The target is a phasin family protein from Actinomycetes.

Target sequence: MADAKTTAQNVTADLEATAGRIRELNEKLITAAKQNGNVSLDVYEKTLTDMLSFSQQAADSTQNEVISAITKAHSDYITSITKVFTGAARDALK

Starting minibinder sequence: MSKEEKKVLKLYKKFMKEVDEGQEKFIEIMKGKDPDIDKILEIMKYFVSKSIEFDEKVKDILS

The predicted pose of the binder on its target:
Amino acid sequence: MADAKTTAQNVTADLEATAGRIRELNEKLITAAKQNGNVSLDVYEKTLTDMLSFSQQAADSTQNEVISAITKAHSDYITSITKVFTGAARDALK
Amino acid sequence: MSKEEKKVLKLYKKFMKEVDEGQEKFIEIMKGKDPDIDKILEIMKYFVSKSIEFDEKVKDILS
């Protein structure tokens, strides 16, 4: 593990922004899924792309290498899982 | 590692456990003959919810 330095204030601010965007994603997903399946998947992927942009900004703004690596790993997992799920959902809608 | 770093790592490990559980459910849904889009969307909602929990708890640790 790389040499770690603590930078609590920067991570807190970036995580607050990320949490807000994640809440928006959850609400948009629920609404879109109830109204339209294919449109729901497009909205979900677009909203998640915005969330990943915030996650990368949060990782870049932290001066703590350990916390930055963990938040990046979290973002990478969300991206990977989403692609698997949206692909499966599109196949199910054919 | 600092106390804050250990707490965040612990939260991440919990998040990964929840991801593994969601992936197992997803695999079960996809093994079915006619995968249900509503169930797939519920798994997607589950991951978003767990991601929010992770972010909020990290914010609390660092506040």

All structures and effects described here were computed, and none comes from a binding measurement.

The first variant combined I43L and D55L, both in the binder's second helix, and predicted affinity rose sharply. The starting design had no reliable placement on the target, whereas now L43 rested on target F85, and L55 on target S55 and H74. Replacing aspartate may have spared the cost of burying a charge, though the two edits were not separated. This variant became the template.

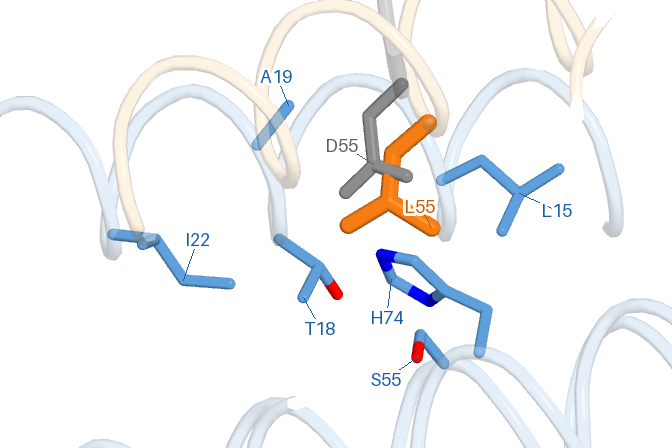
D55L near target L15, I22, S55 and H74, with the old side chain gray, the new one orange and target residues blue. Throughout, dashed lines are the polar contacts of just the one model drawn; only those that persist from model to model count as bonds in the text.

Y12W with S51A was predicted to impair binding severely. Y12, in the binder's first helix, had lain against target I70, A73 and H74, while S51, in the second, had hydrogen-bonded to H74 and touched target I78. The variant could no longer be placed with confidence. The bulkier ring, the missing hydroxyl or both could have been responsible.

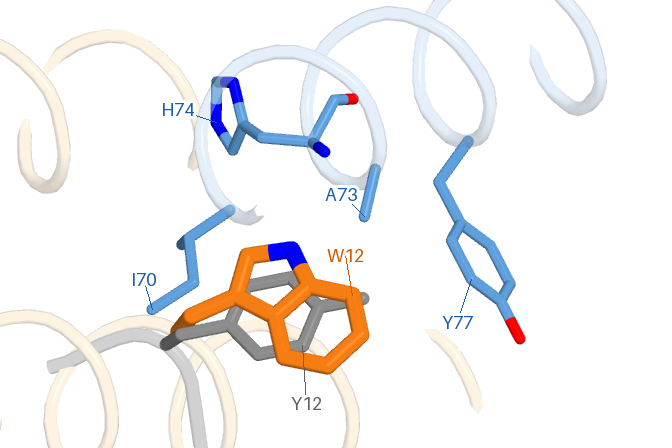
Y12W beside target I70, A73, H74 and Y77.

With L55Q alone, predicted affinity fell steeply. The glutamine still touched target H74 and made a hydrogen bond to target S55, in place of leucine's packing there, while binder S51 lost its packing against H74. The new bond apparently did not repay the cost of desolvating an amide, suggesting that this site favored a nonpolar side chain.

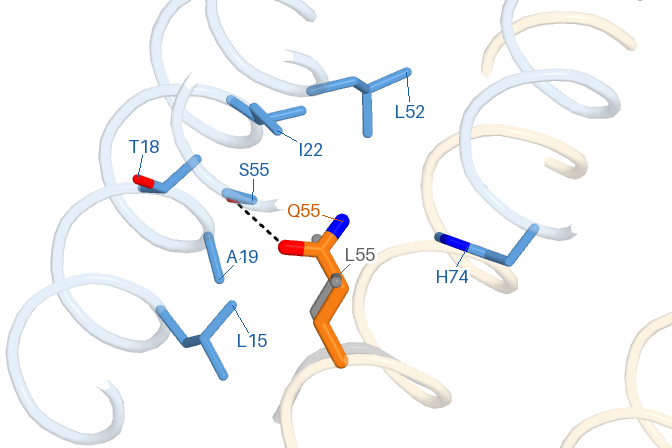
L55Q among target L15, I22, L52, S55 and H74.

I52S, one helical turn away, was predicted to diminish binding greatly. The isoleucine had leaned on target I22 and R23. Serine kept the I22 contact and hydrogen-bonded to the backbone of target A19, but binder L41 and E42 drew away from target L29 and I30, respectively. Again a polar bond seemed a poor exchange for hydrophobic bulk.

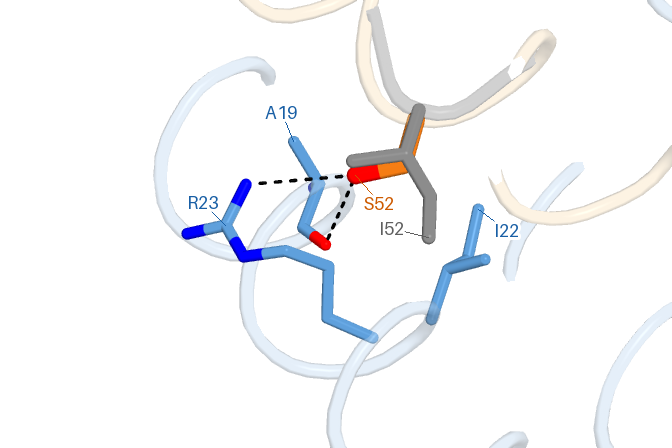
I52S facing target A19, I22 and R23.

The next variant paired Q23F with K59P, and predicted affinity dropped a long way. Binder position 23 traded a hydrogen bond to target Y77 for contact with target F85. The proline touched target T12, L15 and E16, just as the lysine had, but proline lacks a backbone NH and may have strained the end of the second helix. Neither edit could be blamed individually.

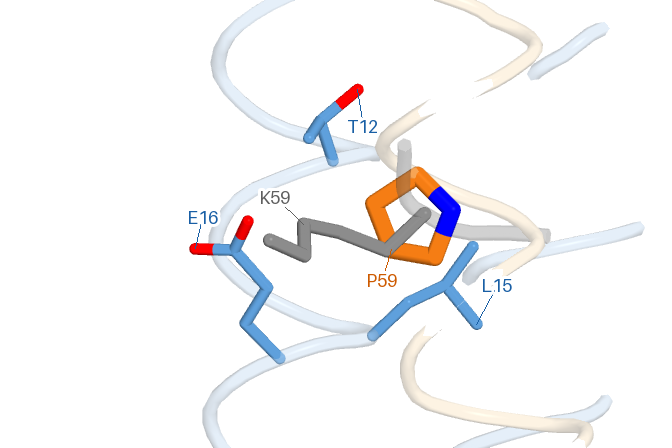
K59P next to target T12, L15 and E16.

S49E was predicted to improve binding. The serine, in the second helix, had only grazed target N26, whereas the longer, negatively charged glutamate formed a salt bridge with target R23. That charge pairing probably explained the gain, which came even though binder S51 lost its packing against target H74. The edit was carried into the template.

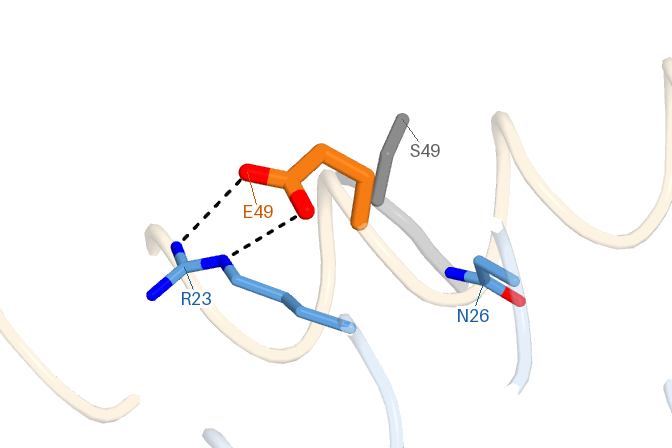
S49E with target R23 and N26.

Predicted affinity fell heavily with K45I. The lysine had run along target N26 and L29 and donated a hydrogen bond to the N26 backbone. Isoleucine, short and unable to make that bond, met target I30 instead. Binder D38, I40 and L41 also lost contacts with target I30, F85 and L29, respectively, so the lysine may have helped seat this whole stretch of helix.

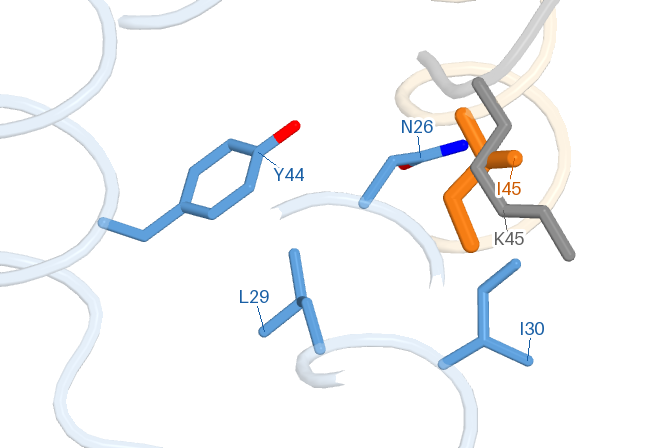
K45I near target N26, L29, I30 and Y44.

L41M was predicted to impair binding badly. The binder's leucine had bridged target L29, I30 and A89. Methionine kept L29 and I30 but exchanged A89 for the target's own L41. Binder D38 and E42 came off I30, and binder K45 lost its backbone hydrogen bond. Despite new contacts farther along the helix, the longer, unbranched side chain appeared to fit less well.

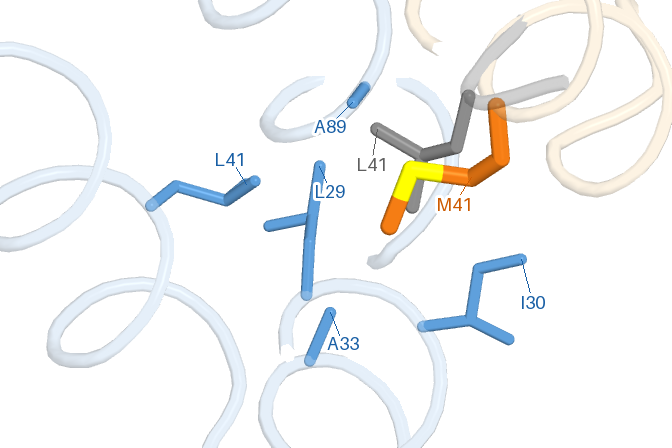
L41M among target L29, I30, A33, L41 and A89.

When I37V was combined with K45I, predicted affinity ended far below the template's. At the start of the binder's second helix, valine kept target L93 and swapped A89 for A92. I45 touched target L29 and I30 but again made no bond to target N26, and binder D38 lost its salt bridge with target K34. Since K45I had been so costly alone, this said little about the valine.

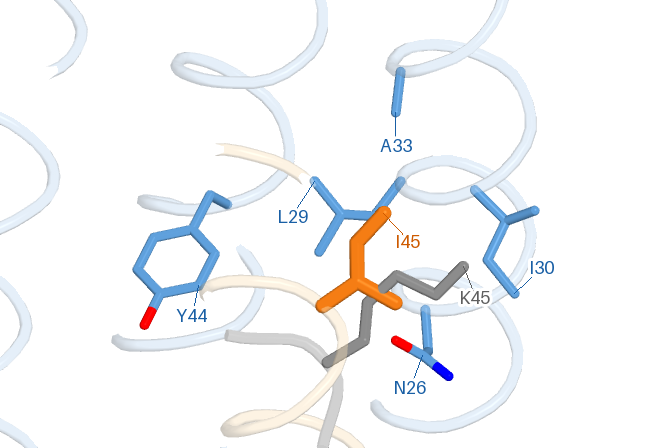
K45I beside target N26, L29, I30, A33 and Y44.

Together, E42D and L62A were predicted to diminish binding substantially. Both shortened a side chain. E42 had reached target I30, but aspartate found no lasting partner. L62, near the binder's C-terminus, had covered target T62 and I67, while alanine merely brushed T62. A new salt bridge from binder K45 to target E27 did not compensate, and either truncation could have mattered.

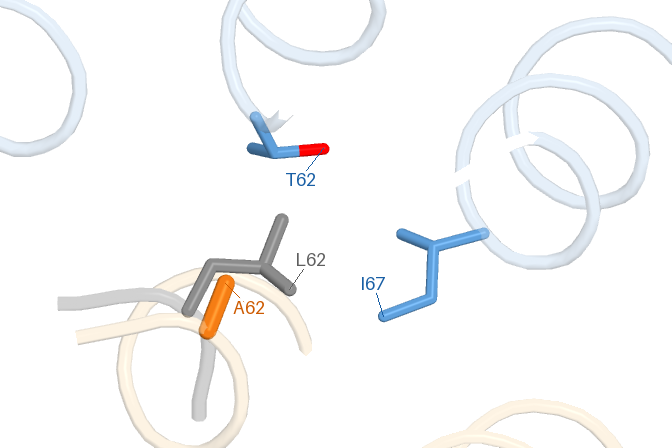
L62A opposite target T62 and I67.

K45E with V48I brought a large fall in predicted affinity. Glutamate could not donate the lysine's hydrogen bond and scarcely reached target N26, while the larger side chain at binder position 48 moved from target Y44 to N26. Binder D38 and I40 lost contacts too. The result fitted a need for lysine at position 45, although V48I may have contributed.

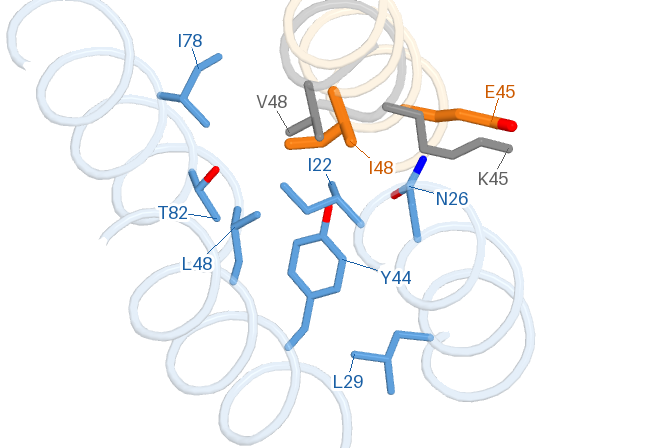
V48I and K45E near target I22, N26, L29, Y44 and L48.

The pair V8L and I40V was predicted to impair binding. Leucine in the first helix touched target I67 and I70, as the valine had. In the second helix, I40 had spanned target F85, A88 and A89, but V40 reached only F85. That lost coverage of the small alanines was the more visible explanation, though neither edit was tested alone.

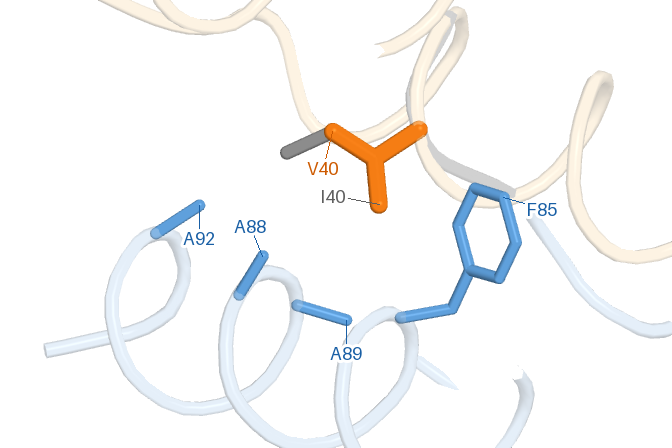
I40V against target F85, A88, A89 and A92.

E5W and V19I, both in the first helix, sent predicted affinity far down. Binder E5 had hydrogen-bonded to N64 in a target loop and touched target V66, and binder V19 had sat against target Y77. With both enlarged, no dependable binding arrangement emerged, so there were no new contacts to show which edit was at fault.

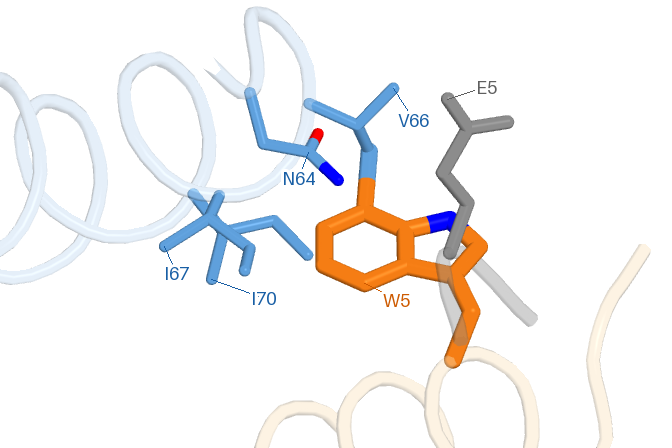
E5W near target N64, V66, I67 and I70.

A variant with E42L and I52V was predicted to diminish binding greatly. L42 kept the glutamate's contact with target I30. Binder I52 had touched target A19, I22, R23 and M51, but valine retained only A19 and I22. The hydrogen bond to target Y77 also passed from binder Q23 to D20. As with I52S, the site may have been underfilled, though E42L could have shared the blame.

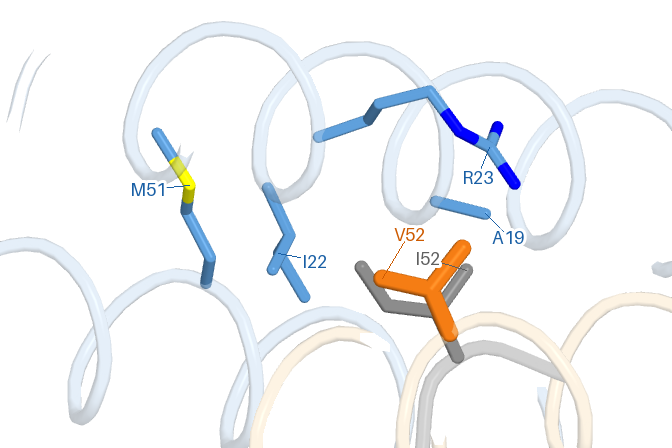
I52V facing target A19, I22, R23 and M51.

Predicted affinity fell with F15L and P35A. The binder's F15 ring had lain against target H74 and Y77, whereas leucine only skimmed H74. Position 35, in the binder's connecting loop, stayed marginally in touch with target A92. Binder K59 and L62 lost contacts as well. Losing the aromatic packing was a plausible cause, but a more flexible loop could also have counted.

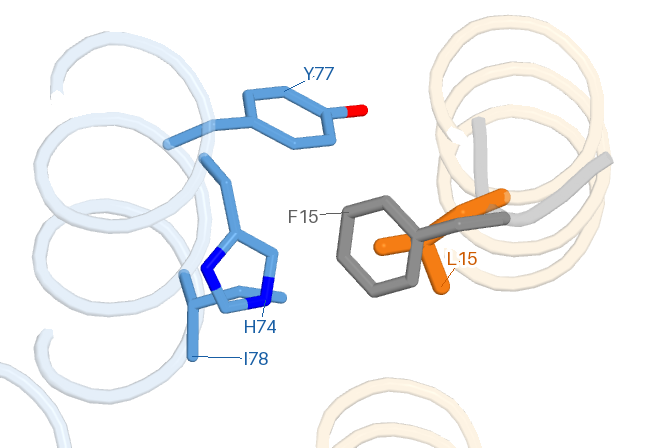
F15L beside target H74, Y77 and I78.

I37V together with K59N was predicted to boost binding. This time the valine kept target A89 and L93 and added A92. Asparagine gave up the lysine's contacts with target T12 and E16, including the salt bridge to E16, and settled against target L15. Binder F47 also gained target Y77. The smaller residues may have let the helix sit closer, though the credit could not be divided. Both edits entered the template.

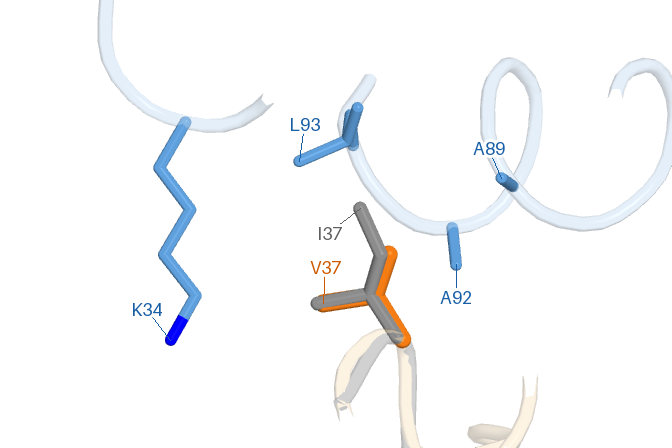
I37V among target K34, A89, A92 and L93.

E5G with E56M left predicted affinity essentially unchanged, and the template was kept. Glycine lost the hydrogen bond to target N64, but binder S2 supplied one, and binder M1 met target V66. Methionine at position 56 exchanged a salt bridge with target R23 for packing against target L15. The gains and losses may simply have balanced.

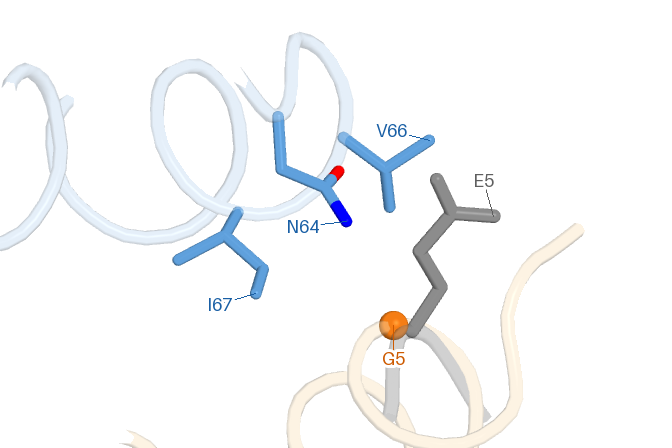
E5G near target N64, V66 and I67.

With Q23M and N59R, predicted affinity fell sharply. Methionine, like phenylalanine earlier, touched target F85 and gave up the hydrogen bond to target Y77. Arginine added target T12 and E16 to the L15 contact, but formed no salt bridge. Meanwhile, binder V37 and L41 both lost target A89, and L41 also left target L29. This hinted again at the value of Q23, although position 59 had changed on both occasions.

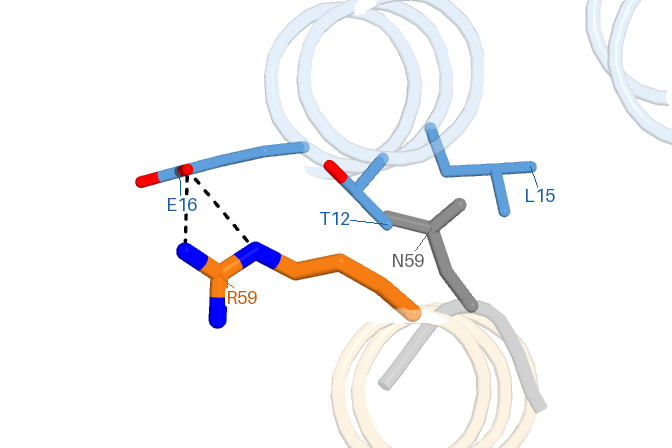
N59R next to target T12, L15 and E16.

The best design overall carried I37V, I43L, S49E, D55L and K59N. It had a confidently modelled interface and was predicted to bind far better than the starting design.

Final sequence: MSKEEKKVLKLYKKFMKEVDEGQEKFIEIMKGKDPDVDKILELMKYFVEKSIEFLEKVNDILS

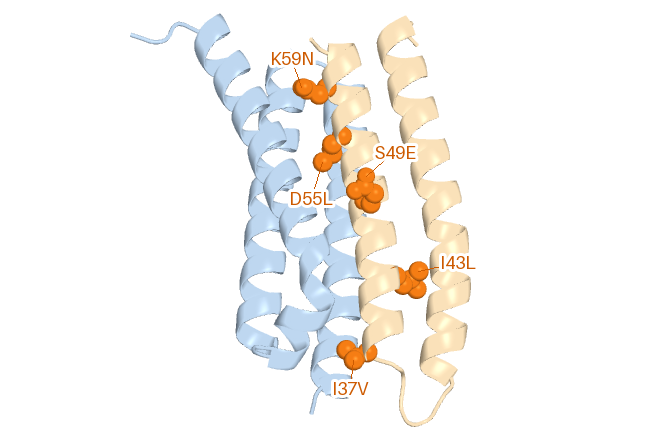
The whole final complex, with the target pale blue, the binder pale orange and the side chains that differ from the start as orange spheres.

For this target, the predictions favored two helices presenting closely fitted hydrophobic side chains. On the binder's second helix, single edits supported leucine at 41 against target L29, I30 and A89, isoleucine at 52 against target A19, I22, R23 and M51, and leucine at 55 against target M51, S55 and H74. Binder I40, L43, M44 and F47 surrounded target F85, while V37 and L62 covered the two ends, at target L93 and I67. On the first helix, the aromatic Y12 and F15 met the target surface from I70 to Y77, though they were only ever changed alongside other positions.

The predictions also favored a few well-placed polar groups on the binder: lysine at 45 for the backbone of target N26, and glutamate at 49 for target R23. With less certainty, they favored keeping Q23 for target Y77 and S51 for target H74, whereas E5 and E56 could be replaced together without evident cost. They argued against polar residues at binder positions 52 and 55, even ones that made hydrogen bonds, and against methionine at 41 or isoleucine at 45. The paired edits further cautioned against trimming positions 15, 40, 52 and 62, or introducing tryptophan at 5 or 12.